# Mutating an antibody against a bacterial glutamine amidotransferase domain-containing protein

The target is a bacterial glutamine amidotransferase domain-containing protein, possibly just one domain of it.

Target sequence: MRKSLRVGVIGDYNPASRFHAATNTALGHAADALALAVDVEWLPTPALAEDGYEAVLIPFDALWCAPGSPYQSMAGALQAIQFARERGRPFFGT

Starting antibody Fv, with VH and VL each numbered sequentially: VH: EVTLKESGPALVKPTQTLTLTCTFSGFSLSTPGVWVGWIRQPPGKALEWLANIYRRNGKSYNPSLKNRLTISKDTSKNQVVLTMTNMDPVDTATYYCARTYYNNIDVWGQGTMVTVSS VL: DIQMTQSPSSLSASVGDRVTITCLASEDIDDYLAWYQQKPGKAPKLLIYAADILESGVPSRFSGSGSGTDYTLTISSLQPEDFATYYCQQSFKLPYTFGGGTKVEIK

The two are predicted to dock like this:
């Protein structure tokens, strides 16, 4: 039986980025290898910069920091990382 | 068809609070990657980004104006509301509501002119 | 804040001319750059994003180039409908900032 996991990718998605494309591909390969359905949402760092940002993150089972991506909001990115640590969410960095 | 339309007062007195409403159609703020936000353009001057709102109430503000701005949404009405306090004549501008898809402002409303004058 | 400096501020050109507009960022913005066209009394319209990707429905005579701090919008053969003001905008860091605009006029 395949479970659907919600993965939040912390990053300011850029369709021209080969690193962002590689991130999506890697998540698809891992899902196939584990026989899991994975729902990926890229989480723009500006949405995480203000008080109440937790509401954006709560629905996700795991978080991943996008490789090679500058952050539009470093504060937002750092809040996401802190959230993952404090709430025990599985967290990946590259 | 994606549309956004701004509504609000054309004239505001100094020190008053401006409230602008953006009514949009043809898309949903519940879609990943989609923002609605506000940009202004004083007559003959550069565009200035003000604020954006994202699904699940994610928000960002221009730091130079953050203490004066509040952005909110009403998803049942397909509306986004901007409130700007303590208006001054230098705030006279055309105010645009716009949709951003990830990093790009891909649809703009037609704008509403707001004059701040005694 | 990242400052975006456009040049020239205005130019006059004839239909059929090649037009080049430049945008300088005060720091490296890693191709997080968009170009907009604004006609008088109208809202801006997205032309190019990610420095060189043409928005759907935009004529192929428009192109973007550059990297780092230096970016260019080119109109290969100016048409009557291209007389407008053009703006660049960075999305590398908050706050998003725009160039001062380049007004393209008929000669």
């Amino acid at each position: 039986m395949r479970k659907s996991l919600r993965v939040g990718v912390i990053g300011d998605y850029n369709p021209a980025s080969r690193f962002h494309a590689a991130t999506n591909t890697a998540l698809g390969h891992a899902a196939d290898a584990l026989a899991l359905a994975v729902d990926v949402e890229w989480l723009p760092t500006p949405a995480l910069a203000e008080d109440g940002y937790e509401a954006v993150l709560i629905p996700f089972d795991a978080l991943w920091c996008a490789p090679g991506s500058p952050y539009q909001s470093m504060a937002g990115a750092l809040q996401a990382i802190q959230f993952a640590r404090e709430r025990g969410r599985p967290f990946f960095g590259t | 068809e994606v549309t956004l339309k701004e509504s609000g007062p054309a004239l505001v007195k100094p020190t008053q609070t401006l409230t602008l409403t953006c009514t949009f159609s043809g898309f949903s703020l519940s879609t990943p990657g989609v923002w609605v936000g506000w940009i202004r353009q004083p007559p003959g001057k550069a565009l200035e980004w003000l604020a954006n709102i994202y699904r699940r109430n994610g928000k960002s503000y221009n730091p130079s104006l953050k203490n004066r701005l509040t952005i909110s949404k009403d998803t049942s009405k397909n509306q986004v509301v901007l409130t700007m306090t303590n208006m001054d004549p230098v705030d006279t501008a055309t105010y645009y509501c716009a949709r951003t898809y990830y990093n790009n402002i891909d649809v703009w409303g037609q704008g509403t002119m707001v004059t701040v004058s005694s | 804040d990242i400052q975006m400096t456009q040049s020239p501020s205005s130019l006059s050109a004839s239909v059929g001319d090649r037009v080049t507009i430049t945008c300088l960022a005060s720091e490296d913005i890693d191709d997080y750059l968009a170009w907009y066209q604004q006609k008088p009394g109208k809202a801006p319209k997205l032309l190019i994003y990610a420095a060189d990707i043409l928005e759907s429905g935009v004529p192929s005579r428009f192109s973007g180039s550059g990297s780092g701090t230096d970016y260019t919008l080119t109109i290969s053969s100016l048409q009557p409908e291209d007389f407008a003001t053009y703006y660049c905008q960075q999305s590398f860091k908050l706050p998003y900032t725009f160039g001062g605009g380049t007004k393209v006029e008929i000669k």

All structures and binding changes here are computed predictions, not measurements.

## 1. VH Y54M and VL Y32L

The first candidate combines VH Y54M with VL Y32L and is predicted to stabilize the complex. In CDR-H2, tyrosine rests against target P44 and A47, while the slimmer methionine keeps only P44. In CDR-L1, tyrosine lies against target N14, whereas leucine just grazes N14 and P70. VH W35 also loses touch with target P46.

These thinner contacts do not explain the gain. Both mutations carry forward into the current lead.

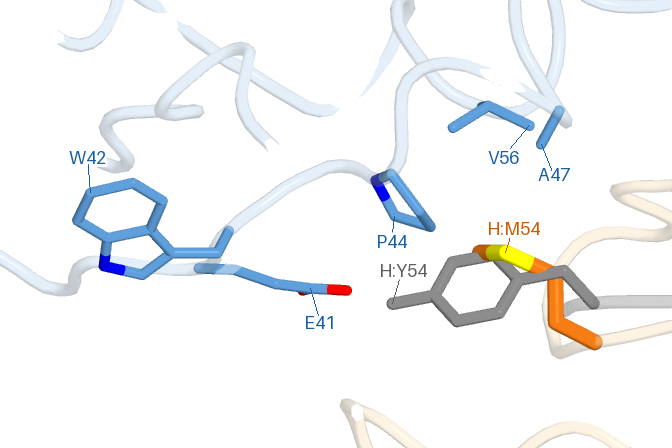
VH Y54M near target E41, P44 and A47, with the old side chain in gray, the new one in orange and target residues in blue. These views use one predicted model apiece and draw its polar contacts as dashes; the text follows the consensus of the predictions, so the two can differ.

## 2. VH N103H and VL A50I

Pairing VH N103H with VL A50I is computed to be strongly unfavorable. In the current lead, VH N103 in CDR-H3 hydrogen bonds to target Q72 and the backbone of target Y13, while VL A50 in CDR-L2 only brushes target A16.

The candidate cannot be placed reliably on the target, so its contacts are unknown. Histidine may fit poorly where the small amide sits, though isoleucine could also be responsible. Neither is kept.

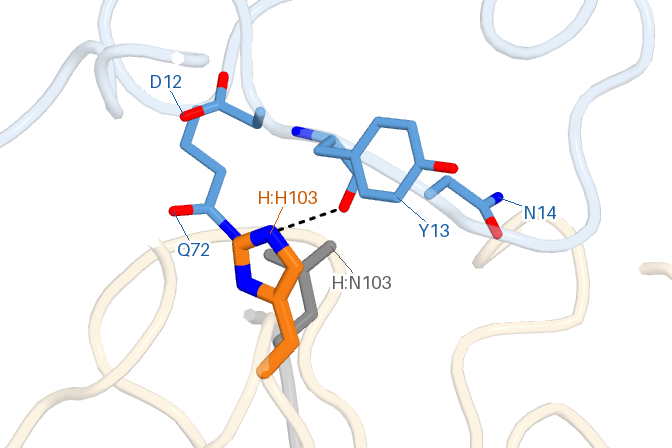
VH N103H beside target D12, Y13, N14 and Q72.

## 3. VH R55L and VH Y102N

Together, VH R55L and VH Y102N are predicted to destabilize the complex severely, so the current lead stands. VH R55 in CDR-H2 forms a salt bridge with target E41, and VH Y102 in CDR-H3 leans against target Y13.

No dependable structure emerges for this candidate. Leucine cannot supply the positive charge and asparagine lacks the broad aromatic face, so either loss could matter.

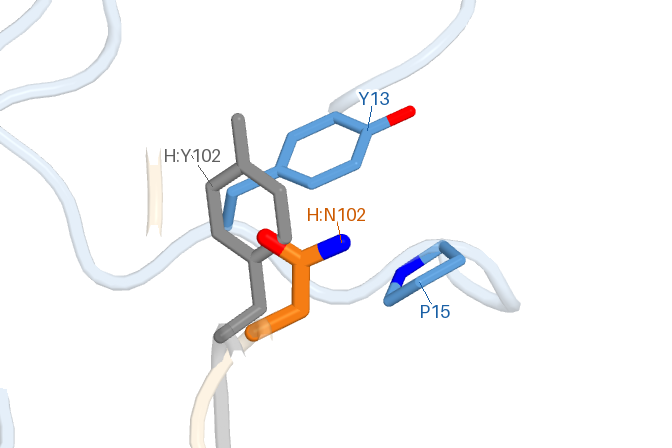
VH Y102N near target Y13 and P15, with the candidate overlaid on the earlier design's pose.

## 4. VH N57D and VL S91Y

With VH N57D and VL S91Y, the computed effect is favorable. Neither asparagine nor aspartate at VH 57, in CDR-H2, makes a lasting contact with the target. At VL 91, in CDR-L3, both serine and tyrosine hydrogen bond to target Q72 through their backbone.

The contacts offer no clear reason for the improvement, although an indirect effect on loop shape is possible. This candidate becomes the current lead.

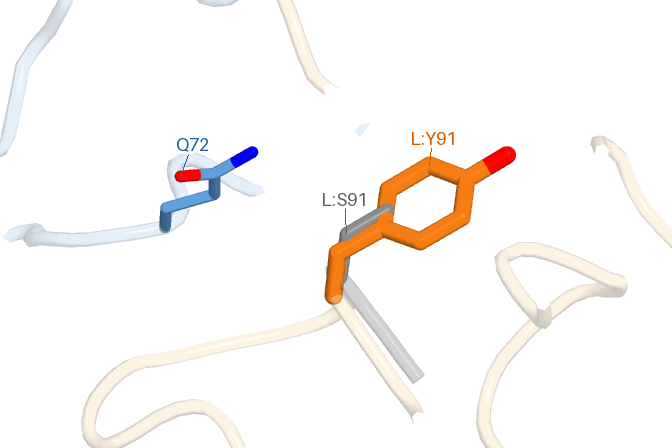
VL S91Y next to target Q72.

## 5. VH K59Y and VH N103L

Introducing VH K59Y and VH N103L is predicted to destabilize the complex greatly. The CDR-H2 lysine skims target P46, A47 and E50, and its replacement settles against E50. Leucine at VH 103 touches target D12, Y13 and N14 but gives up the hydrogen bonds to Y13 and Q72. Other contacts shift too, with VH P32 leaving target E41 and VH W35 leaving target A47.

A plausible reading is that nonpolar contact cannot replace the asparagine's hydrogen bonds. Both mutations are dropped.

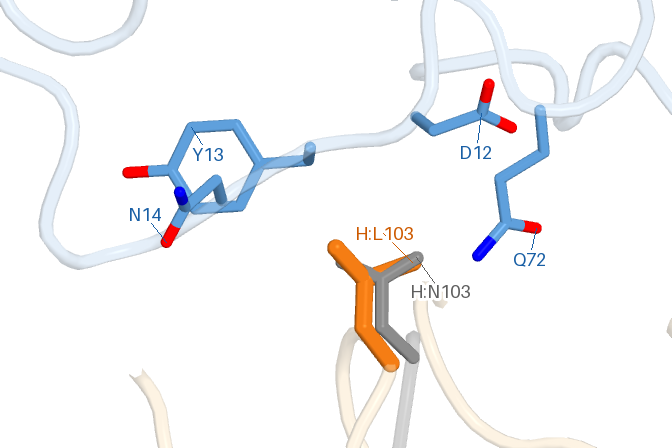
VH N103L among target D12, Y13, N14 and Q72.

## 6. VH R56K, VH Y102I and VL K93L

The combination of VH R56K, VH Y102I and VL K93L is computed to be highly unfavorable and is set aside. In the current lead, VH R56 in CDR-H2 forms a salt bridge with target E41, hydrogen bonds to the backbone of target V56, and lies along target A55, V56, P59 and F60, despite the like charge of target R6 nearby. VH Y102 meets target Y13, and VL K93 in CDR-L3 meets target Q72.

The new arrangement is too uncertain to read. Lysine keeps the charge but lacks arginine's flat, hydrogen-bonding guanidinium group, which may be part of the cost.

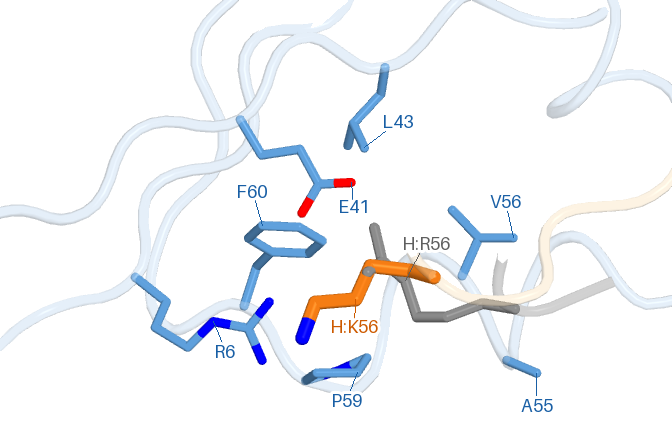
VH R56K with target R6, E41, V56, P59 and F60.

## 7. VH R55N and VL L94Q

This candidate carries VH R55N and VL L94Q, which are predicted to destabilize the complex. Asparagine loses the salt bridge to target E41 and finds no steady partner. In CDR-L3, glutamine still touches target P46, as leucine does, but the backbone-to-backbone hydrogen bond with target Q72 disappears. VH Y61 also parts from target E50.

Either lost polar link could account for the result. The current lead is unchanged.

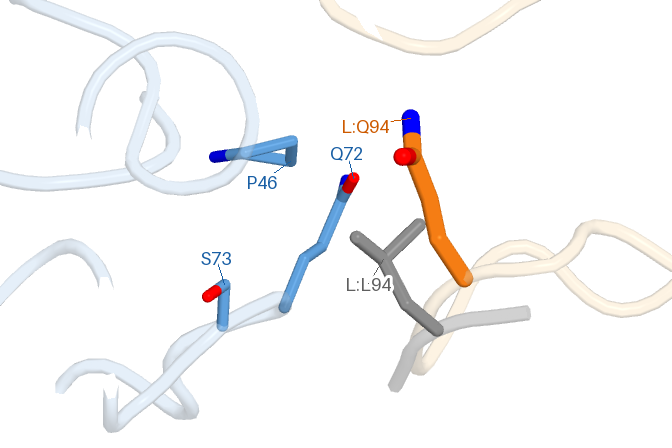
VL L94Q alongside target P46, Q72 and S73.

## 8. VL Y91V and VL Y96L

Making VL Y91V and VL Y96L in CDR-L3 is computed to be unfavorable, and neither carries forward. Valine preserves the backbone hydrogen bond to target Q72. VL Y96 both presses against Q72 and hydrogen bonds to it, whereas leucine has no hydroxyl and hardly reaches it.

That makes VL 96 the likelier cause, though it is not tested alone. Farther away, VH R56 also loses its hydrogen bond to target V56.

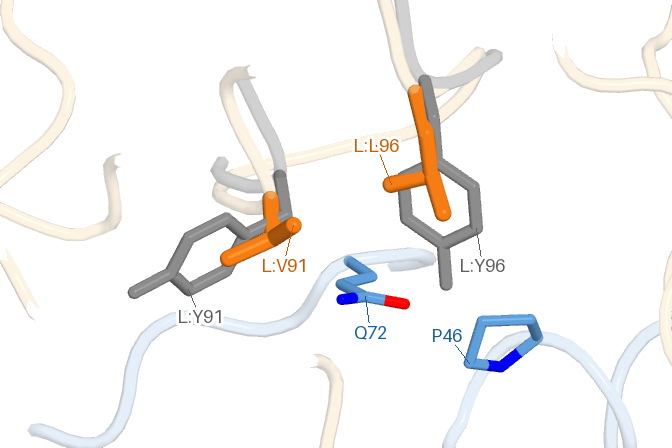
VL Y96L and VL Y91V with target P46 and Q72.

## 9. VH R56Y and VL F92L

VH R56Y plus VL F92L is predicted to destabilize the complex sharply. The mutations replace the arginine that pairs with target E41 and the CDR-L3 phenylalanine that rests on target P70.

The prediction yields no trustworthy placement for the new residues. Tyrosine cannot form a salt bridge, and leucine may cover proline less well than an aromatic ring does. The current lead stays.

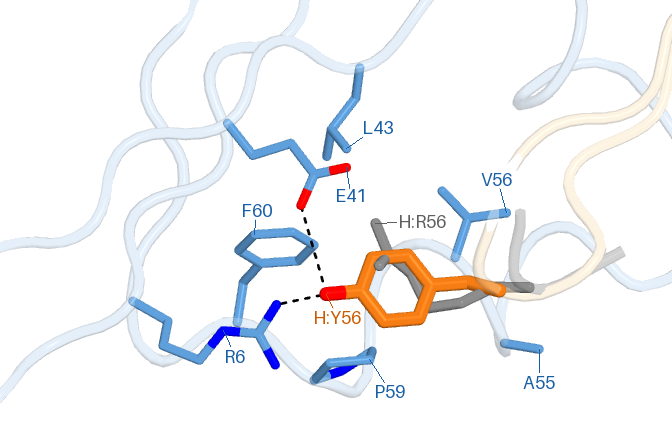
VH R56Y amid target R6, E41, V56, P59 and F60.

## 10. VH M54Y, VH Y102K and VL D31G

Here the reversion VH M54Y comes with VH Y102K and VL D31G, and the set is computed to be very unfavorable. Methionine in the current lead touches target P44 and A47, and tyrosine does the same while adding a hydrogen bond to target E41. Lysine at VH 102 lets go of target Y13, and neighboring VH N103 loses its bond to target Q72. VL 31, in CDR-L1, has no stable contact either way.

Disruption of CDR-H3 seems the best explanation. The set is discarded.

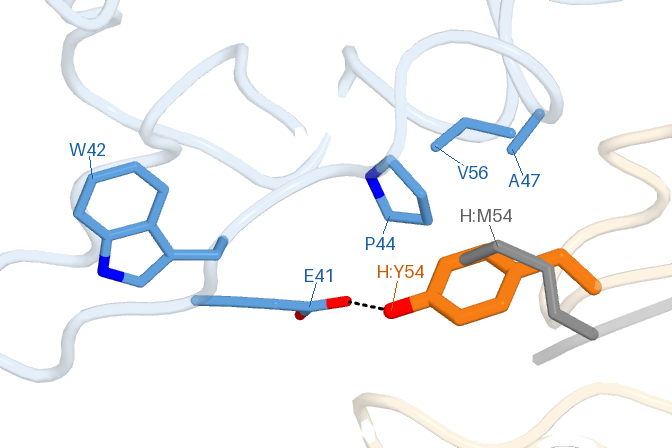
VH M54Y near target E41, W42, P44 and A47.

## 11. VH K59I and VL K93Q

For VH K59I with VL K93Q, the prediction is a large destabilization. Isoleucine, like lysine, only skims target P46, A47 and E50, and it also grazes A49. Glutamine at VL 93 draws back from target Q72. Elsewhere, hydrogen bonds vanish between VL Y91 and target Q72, and between VH R56 and target V56.

The local changes look modest, so these indirect losses may matter more. The current lead keeps both lysines.

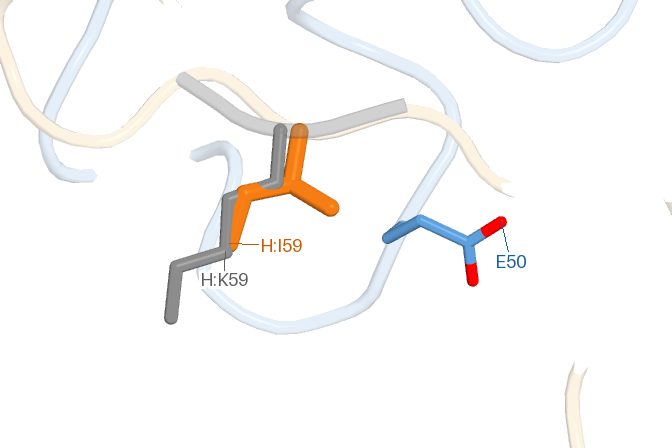
VH K59I beside target E50.

## 12. VL Y91R and VL L94G

Changing CDR-L3 with VL Y91R and VL L94G is computed to be strongly unfavorable, leaving the current lead in place. Both existing residues hydrogen bond to target Q72 through their backbones, and VL L94 also sits against target P46.

The candidate's binding geometry is unresolved. Backbone bonds depend on loop shape, which a flexible glycine or a newly charged arginine might disturb.

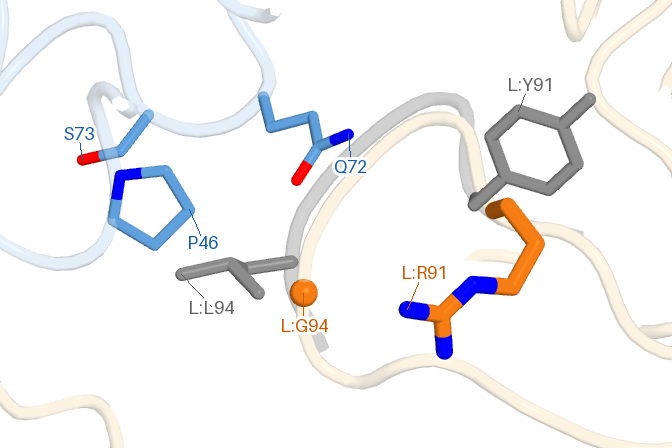
VL L94G and VL Y91R near target P46, Q72 and S73, superimposed on the earlier design's pose.

## 13. VH M54L and VH R56F

The CDR-H2 mutations VH M54L and VH R56F are predicted to destabilize the complex by a wide margin. Methionine's contacts with target P44 and A47 might survive with leucine, but no reliable structure is available to check.

Phenylalanine can supply neither arginine's salt bridge to target E41 nor a side-chain hydrogen bond to target V56, making it the more suspect change. Neither mutation is retained.

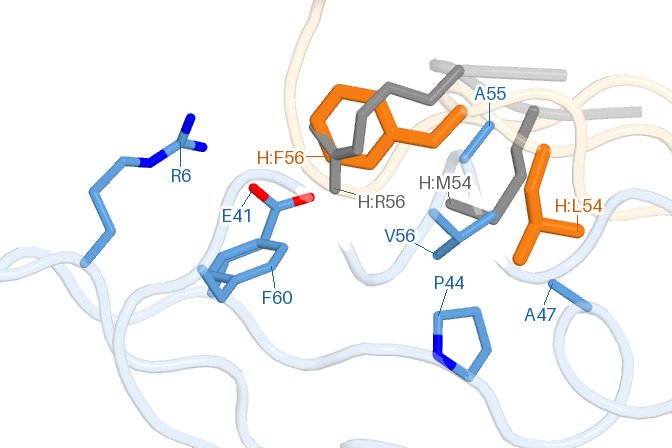
VH R56F and VH M54L near target E41, P44, A47 and V56, overlaid on the earlier design's pose.

## 14. VH P32N, VH R55K and VL D52S

Taken together, VH P32N, VH R55K and VL D52S are predicted to stabilize the complex. In CDR-H1, asparagine touches target E41 just as proline does. Lysine at VH 55 preserves the salt bridge to E41 without arginine's close approach to target R6. VL 52, in CDR-L2, has no steady contact before or after, and VH R56 loses its packing against target A55 and V56.

Reduced charge repulsion may help, though no single mutation can be credited. All three join the current lead.

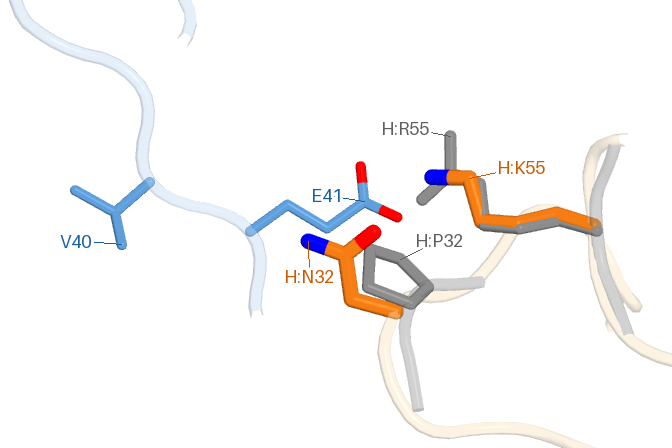
VH R55K and VH P32N next to target V40 and E41.

## 15. VH Y61W and VL L94I

Adding VH Y61W and VL L94I leaves predicted stability essentially unchanged. Tryptophan in CDR-H2 takes over tyrosine's contact with target E50. Isoleucine keeps both the contact with target P46 and the backbone bond to target Q72.

These conservative swaps appear to be tolerated, but they do not displace the current lead.

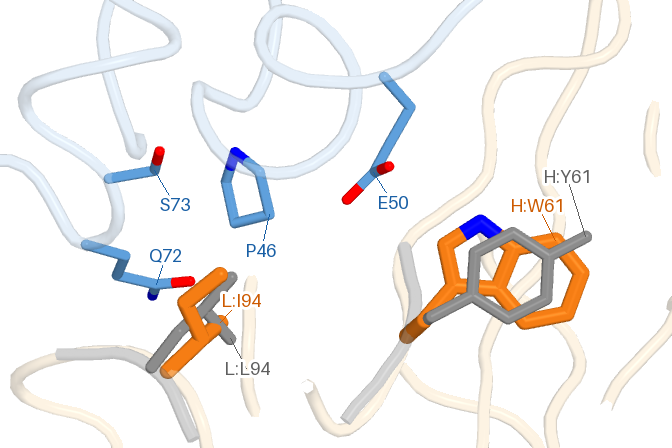
VL L94I and VH Y61W with target P46, E50, Q72 and S73.

## 16. VH R56Y, VL F92L and VL L94Y

VH R56Y and VL F92L return alongside VL L94Y, and the combination is computed to be unfavorable. Tyrosine at VH 56 hydrogen bonds to target R6 and E41 and lies against E41, V56, P59 and F60, but the salt bridge and the bond to the V56 backbone are gone. VL L92 still meets target P70. VL Y94 keeps leucine's interactions and also leans on target Q72, which VL K93 releases.

The lost charge pair is a plausible cost. The setback is milder than in candidate 9, but both the background and VL 94 differ. The current lead holds.

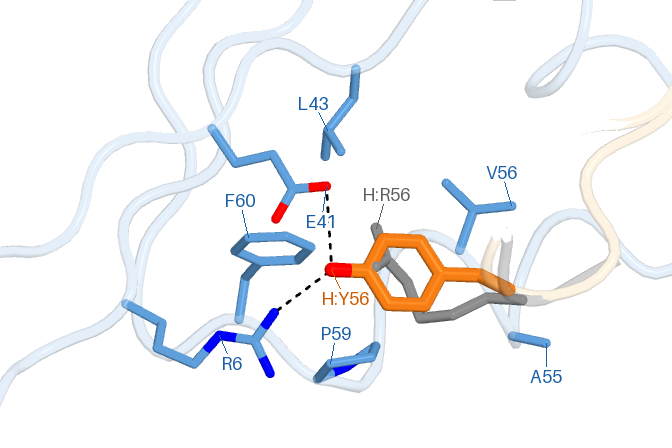
VH R56Y surrounded by target R6, E41, V56, P59 and F60.

## The best design and what this target wants

The best design is candidate 14, predicted to form a far more stable complex than the starting antibody. It carries VH P32N, Y54M, R55K and N57D, with VL Y32L, D52S and S91Y.

Final sequence: VH: EVTLKESGPALVKPTQTLTLTCTFSGFSLSTNGVWVGWIRQPPGKALEWLANIMKRDGKSYNPSLKNRLTISKDTSKNQVVLTMTNMDPVDTATYYCARTYYNNIDVWGQGTMVTVSS VL: DIQMTQSPSSLSASVGDRVTITCLASEDIDDLLAWYQQKPGKAPKLLIYAASILESGVPSRFSGSGSGTDYTLTISSLQPEDFATYYCQQYFKLPYTFGGGTKVEIK

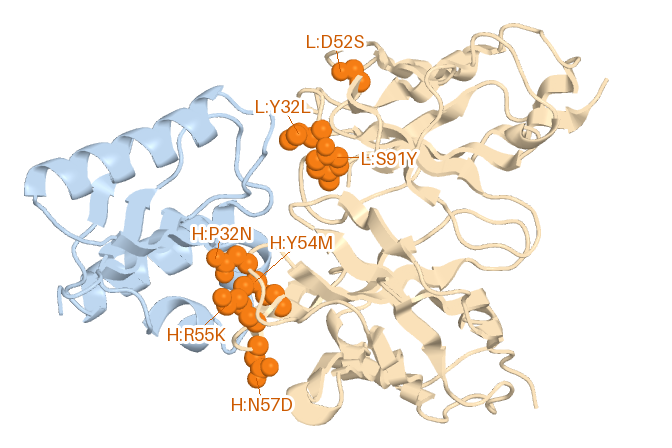
The whole final complex, with the target in pale blue, the binder in pale orange and side chains that differ from the start as orange spheres.

Every candidate changes several residues, so preferences at single positions are inferences. Around target E41, the predictions favor positive side chains: lysine or arginine at VH 55, and arginine at VH 56, where it also reaches the target V56 backbone, P59 and F60. Every candidate that replaces VH R56 fares worse, even with lysine.

Around target Y13 and Q72, they favor an aromatic ring at VH 102, a small hydrogen-bonding amide at VH 103, tyrosine at VL 96 and lysine at VL 93. CDR-L3 should keep the backbones of VL 91 and 94 within bonding reach of Q72.

Target P44, P46, A47 and P70 suit nonpolar partners such as VH W35, VH M54, VL F92 and leucine or isoleucine at VL 94. Target E50 takes an aromatic neighbor at VH 61 and a salt bridge from the framework residue VH K66.

The predictions argue against removing the positive charges facing target E41, trading hydrogen bonds for nonpolar bulk, or putting glycine or glutamine at VL 94. The favored candidates all preserve the existing salt bridges and hydrogen bonds.